User: What surface of this STAS domain-containing protein does the nanobody cover?

Target: MSPSSNGLSGLGVSLIRVSDNQLAISGDMLFASATRLRSEGQKLIPGMADRISVDLSQVGRVGSVGISVLMCWLRMAQVLGKTLVFVNAPDDMLDVSRVSSLDTVIPFSS

Starting nanobody: QVQLQESGGGLVQPGGSLRLSCAASGFSISDYDMGWFRQAPGKEREFVAASDSTGHFLNYADSVKGRFTISTDNAKNTVYLQMNSLNSGDTAVYYCAALRSGSGTITKADNYDYWGQGTQVTVSS

The predicted pose of the binder on its target:
Amino acid sequence: MSPSSNGLSGLGVSLIRVSDNQLAISGDMLFASATRLRSEGQKLIPGMADRISVDLSQVGRVGSVGISVLMCWLRMAQVLGKTLVFVNAPDDMLDVSRVSSLDTVIPFSS
Amino acid sequence: QVQLQESGGGLVQPGGSLRLSCAASGFSISDYDMGWFRQAPGKEREFVAASDSTGHFLNYADSVKGRFTISTDNAKNTVYLQMNSLNSGDTAVYYCAALRSGSGTITKADNYDYWGQGTQVTVSS
């Protein structure tokens, strides 16, 4: 059995392509997982539809590094001419984004 | 050697319930997105439900939402499909499938790497 192709195996986090226009994240967005999560999204987003929603309903704990992952994906989507929205963010994630003054930059939606 | 083995199928009356099991060997389900698909005679295999590798993100076909529940037990390396309020449209062979986490789209059957042999579910009318 080959290793996981997405590099997230064993990190307790999952990046799921649900459809051509929907991604989901499950698990903790902390230092241990953030770099791999960032790079995995960078691999997926270019091949997806022009309008992408990222379902955050199953995100567990999140640090400021997790917010930086979302910013990275958002910047790349903008360069590619794509629209990226983040849906169902847990209250803890919204709180971290507010403390970081990013809640008005990142397009969170319920 | 990778294997997926479904069990729990059978004959059930409309409105009844069944619980399907899928025991995995040769890999850990914690590294895979696990899916259930079904195929009625003369039809293409269709998506039913999937669970991501963490067990926390669950996705369902519209036709089964609210009636079916997918779950996993990492200790038993087994995925389940609880099927409630069954109707004649649910009659099919049900297949368990595994997709290496992040390597494909969880709702597309042709993206899945490993498949079980299927278990028949028949809802008598």

Expert: It covers mainly a β-sheet face, where target I16, V18 and A24 form a hydrophobic patch under CDR2 and CDR3. All structures and outcomes here come from computation rather than measurement. Numbering is sequential along each chain and follows no antibody scheme.

User: What does the binder substitution D33→S do?

Expert: It scores above the start and becomes the incumbent, the design the next step builds on. Neither residue at this CDR1 position holds a steady target contact, so the contacts don't explain the gain.

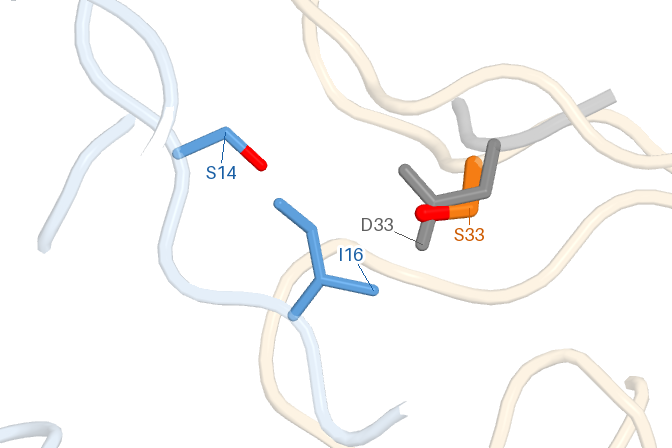
D33→S near target S14 and I16, with the old side chain gray, the new one orange and target residues blue. These views use one predicted model apiece and draw its polar contacts as dashes; the text counts only contacts that most of the models share.

User: What about T54→S, R100→L and A109→E together?

Expert: They are predicted to be highly advantageous, and all carry forward. In CDR2, S54 keeps threonine's hydrogen bond to target S26 without the packing. In CDR3, R100 only grazes target S4, S5 and N6, whereas nonpolar L100 rests against target P3. Position 109 has no steady contact either way. Binder D52 and S101 lose hydrogen bonds to target S14 and N6, respectively. This step isolates no single cause.

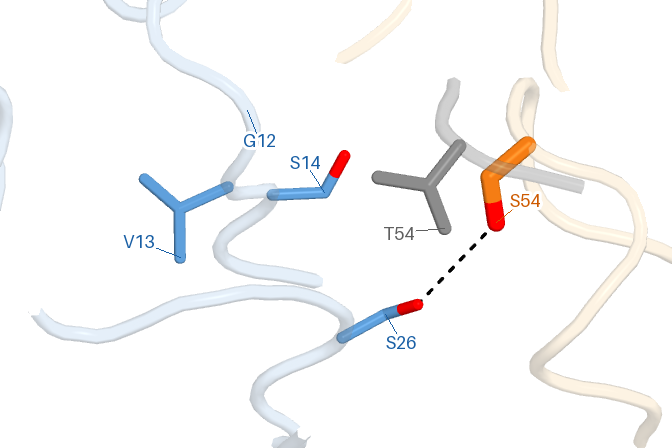
T54→S beside target V13, S14 and S26.

User: And H56→F?

Expert: It scores far below the incumbent. H56 lightly touches target S26 and Q58, and with phenylalanine the binder cannot be placed reliably. This polar edge may suit a ring that can hydrogen-bond.

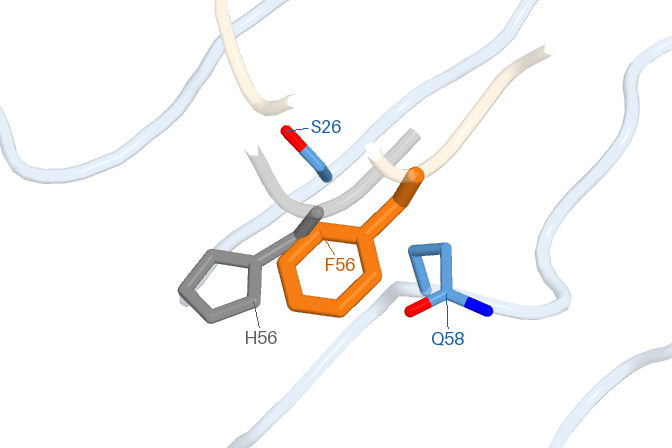
H56→F beside target S26 and Q58.

User: How do F57→R, S103→N and T105→S fare?

Expert: The combination is expected to hurt badly and yields no dependable pose. In the incumbent, F57 covers target I16, V18, A24, D55 and Q58, S103 makes backbone hydrogen bonds to target S5 and R17, and T105 lies along target R17 to S19. Placing charge on the hydrophobic patch is one possible cause.

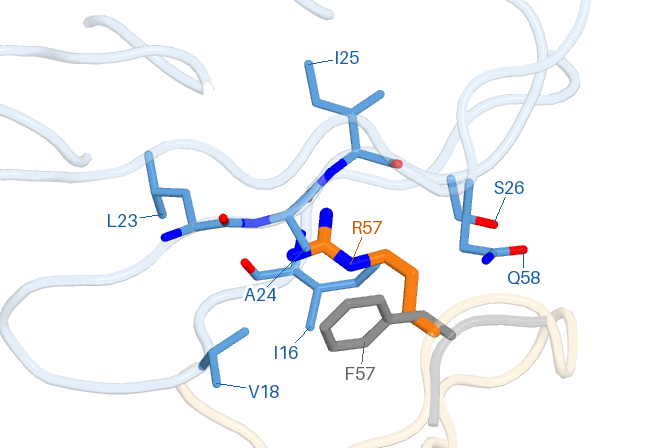
F57→R laid onto the earlier pose, near target I16, V18, A24 and Q58.

User: What happens with T107→Y?

Expert: It is predicted to be very damaging. T107 sits against target V18 and hydrogen-bonds to its backbone. Tyrosine leaves the pose uncertain, perhaps because its hydroxyl reaches too far to make that bond.

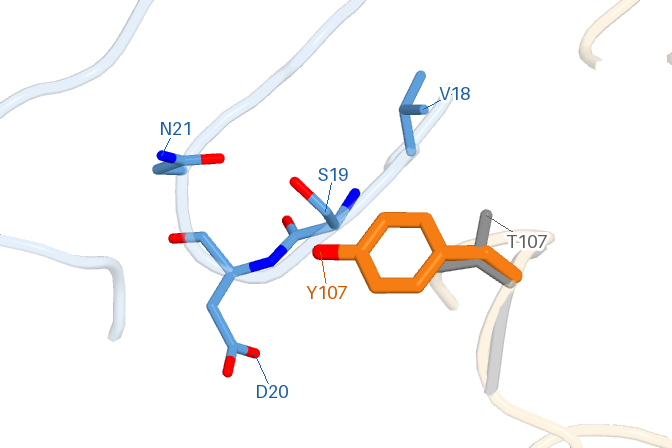
T107→Y laid onto the earlier pose, near target V18, S19 and D20.

User: And D52→N, S101→N and I106→F?

Expert: Together they score far below the incumbent, with no trustworthy pose. Beforehand, D52 touches target I16, S101 makes a backbone hydrogen bond to target S5, and I106 nestles against target I16 and V18 while pairing backbones with target R17. A larger ring might disturb that pairing, but the substitutions are not separated.

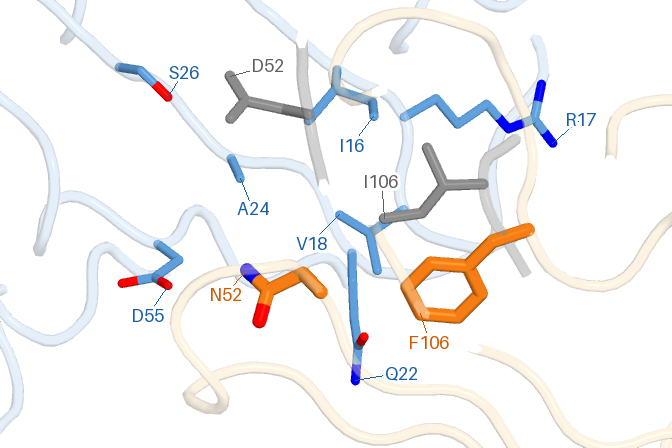
I106→F and D52→N near target I16, R17, V18 and S26.

User: What does L100→G do?

Expert: It is expected to help and joins the incumbent. Leucine's contact with target P3 gives way to glycine brushing target S9, and the binder shifts. H56 now packs against and hydrogen-bonds to target Q58, and N59 bonds to the backbone of target V18. D52 and F57 leave target I16, and T105 leaves target S19. Glycine's small size or flexibility may let the loop settle differently.

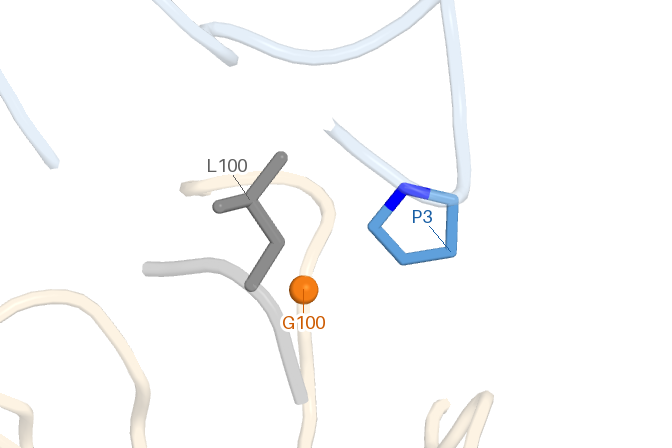
L100→G near target P3, with the old binder laid onto the new pose.

User: How about S53→Y?

Expert: This step scores far below the incumbent. S53 only skims target S14, and tyrosine gives no reliable pose, suggesting little room for a ring.

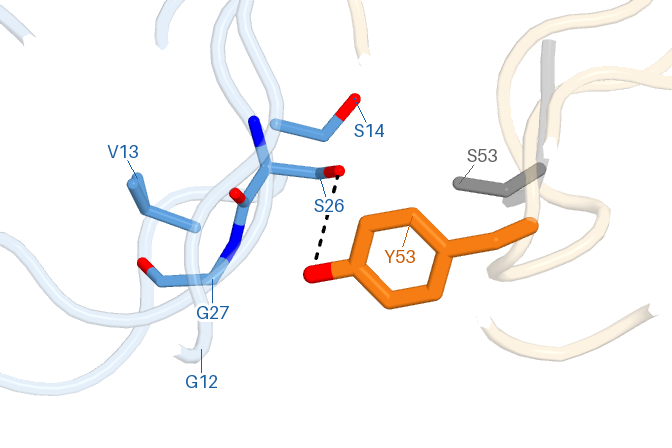
S53→Y near target V13, S14 and S26.

User: And F57→G?

Expert: It is predicted to be severely damaging. F57 spans target V18, A24, D55 and Q58. Glycine offers no side chain to cover that surface, which probably explains why no convincing complex emerges.

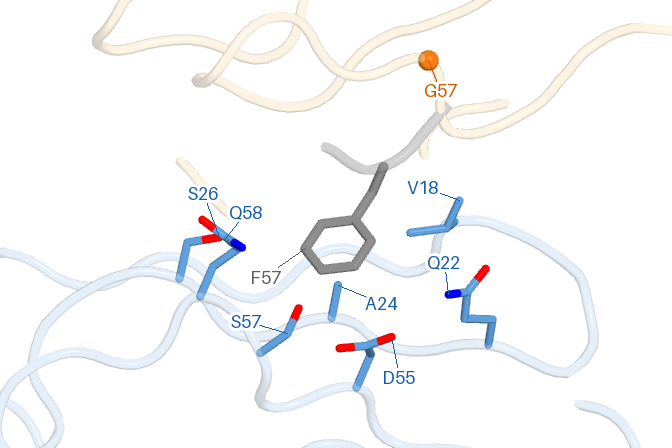
F57→G laid onto the earlier pose, near target V18, A24, D55 and Q58.

User: What comes of G100→Y?

Expert: It is expected to hurt greatly. Where glycine grazes target S9, tyrosine packs against and hydrogen-bonds to target S5. The binder moves: D52 and F57 regain target I16 and T105 bonds to target R17, but H56 and N59 lose their bonds to target Q58 and V18. The new contacts apparently cost a better overall arrangement.

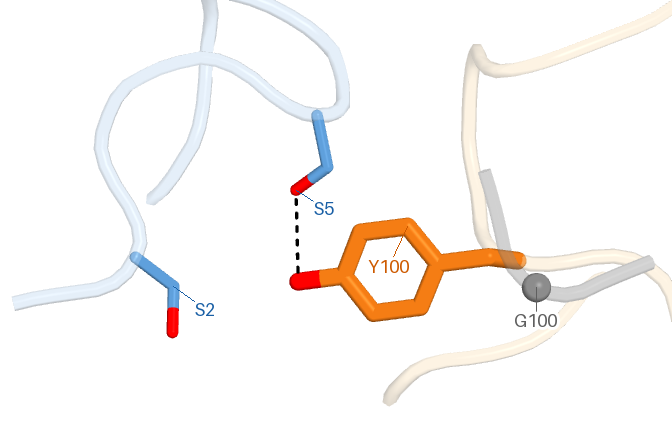
G100→Y near target S2 and S5, with the old binder laid onto the new pose.

User: And Y114→V, in CDR3?

Expert: Valine scores far below tyrosine. Both touch target P3, and binder V2 and F27 gain contacts with target S2 and P3, respectively. However, S101 loses its backbone pairing with target L8 and S9, so tyrosine may support that pairing indirectly.

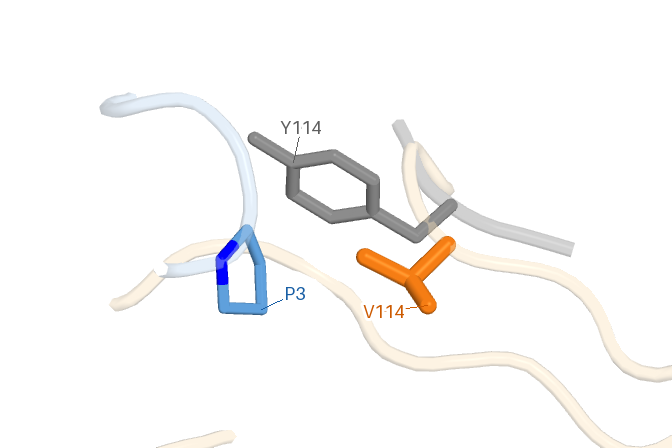
Y114→V beside target P3.

User: What about S103→R?

Expert: It is predicted to be strongly damaging. S103 tucks against target L8, L15 and the helix residue E40, hydrogen-bonding to that glutamate. Arginine could complement the charge, yet the pose becomes unreliable, so it is probably too large.

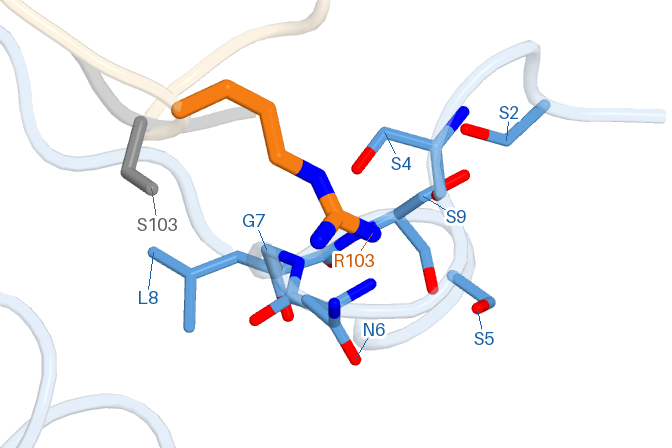
S103→R laid onto the earlier pose, near target G7, L8 and S9.

User: How does F57→L fare?

Expert: It scores far below the incumbent and has no dependable placement. Hydrophobicity alone seems insufficient: covering target V18, A24, D55 and Q58 may take phenylalanine's broad, flat ring.

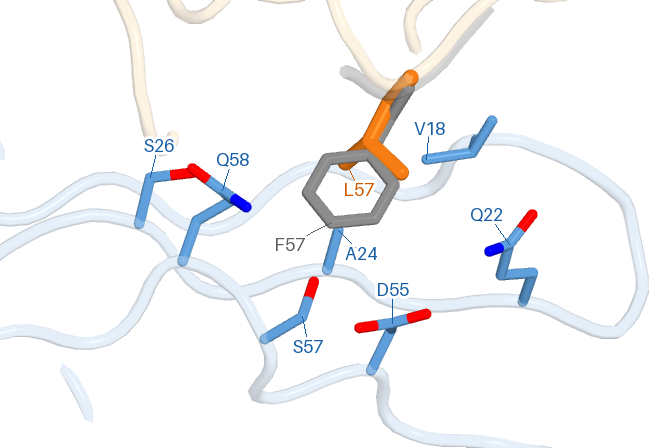
F57→L laid onto the earlier pose, near target V18, A24, D55 and Q58.

User: And S54→T?

Expert: Restoring threonine is expected to hurt considerably. S54 just brushes target S26 and Q58, while T54 presses on target V13, S14 and S26. The binder shifts, with D31 reaching target S9 and Y32 reaching target S4 and S5. H56, N59 and S101 lose hydrogen bonds to target Q58, V18 and L8, respectively. The added methyl may push CDR2 out of position.

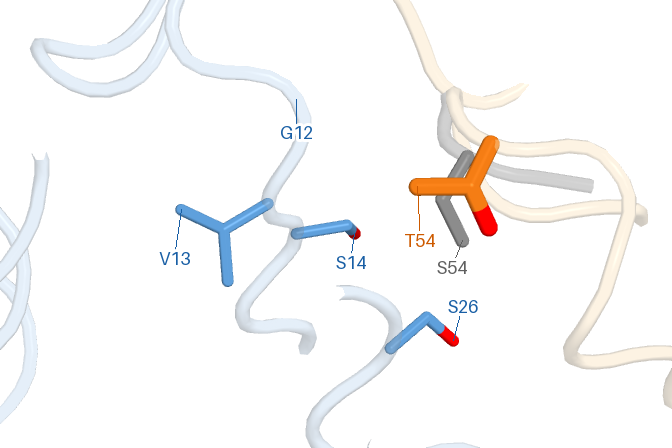
S54→T near target V13, S14 and S26, with the old binder laid onto the new pose.

User: What does S103→G do?

Expert: It is predicted to be very damaging, and the pose is uncertain. Glycine removes the side chain that fits among target L8, L15 and E40. Alongside the arginine result, this suggests a site for a small hydrogen-bonding group.

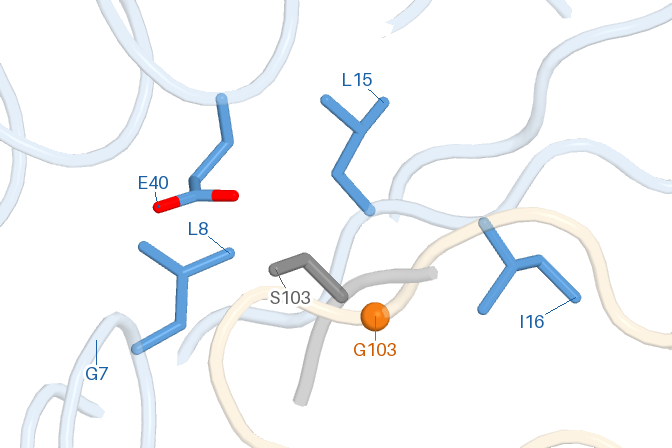
S103→G near target L8, L15 and E40.

User: And S33→R?

Expert: It scores far below the incumbent. Serine hardly reaches target I16, whereas arginine lies against it and bonds to the backbone of target L15. In the shifted pose, D52 bonds to target S14 and F57 trades target V18 for I16 and S26, while H56 loses target Q58. Displacing CDR2 seems to outweigh the added contacts.

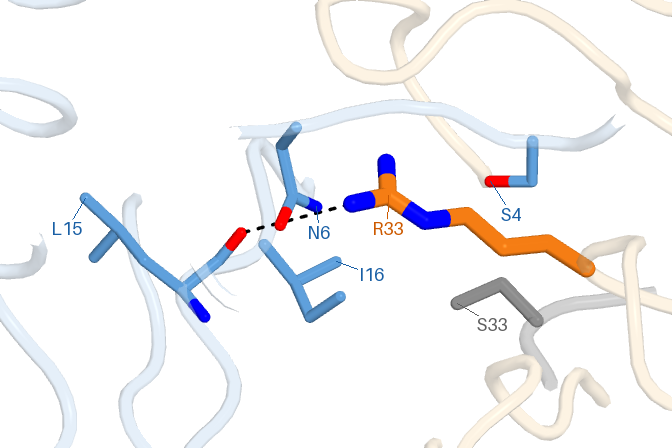
S33→R near target L15 and I16, with the old binder laid onto the new pose.

User: Which design is best overall?

Expert: The incumbent carrying D33→S, T54→S, R100→G and A109→E scores far above the start, with a confident predicted interface.

Final nanobody: QVQLQESGGGLVQPGGSLRLSCAASGFSISDYSMGWFRQAPGKEREFVAASDSSGHFLNYADSVKGRFTISTDNAKNTVYLQMNSLNSGDTAVYYCAALGSGSGTITKEDNYDYWGQGTQVTVSS

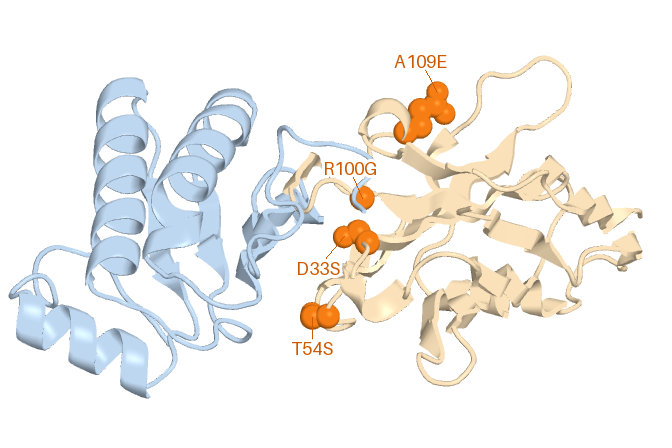
The final complex, with the target pale blue, the binder pale orange and side chains that differ from the start as orange spheres.

User: What does this target want from a binder?

Expert: The predictions favor hydrophobic cover for the sheet, with an aromatic F57 over target V18 and A24 and a branched I106 on target I16 and V18. Around these, binder D52, H56 and N59 hydrogen-bond to target S26, Q58 and the V18 backbone. CDR3 residues 101, 102, 104 and 106 supply backbone pairing with target L8, S9, L15 and R17. A small, polar S103 meets target E40, and Y114 rests on target P3.

They also favor small residues at binder positions 33, 53, 54 and 100. They argue against adding bulk there or at 103 and 107, and against shrinking F57, S103 or Y114. An extra local contact is not expected to help when it displaces the surrounding hydrogen bonds.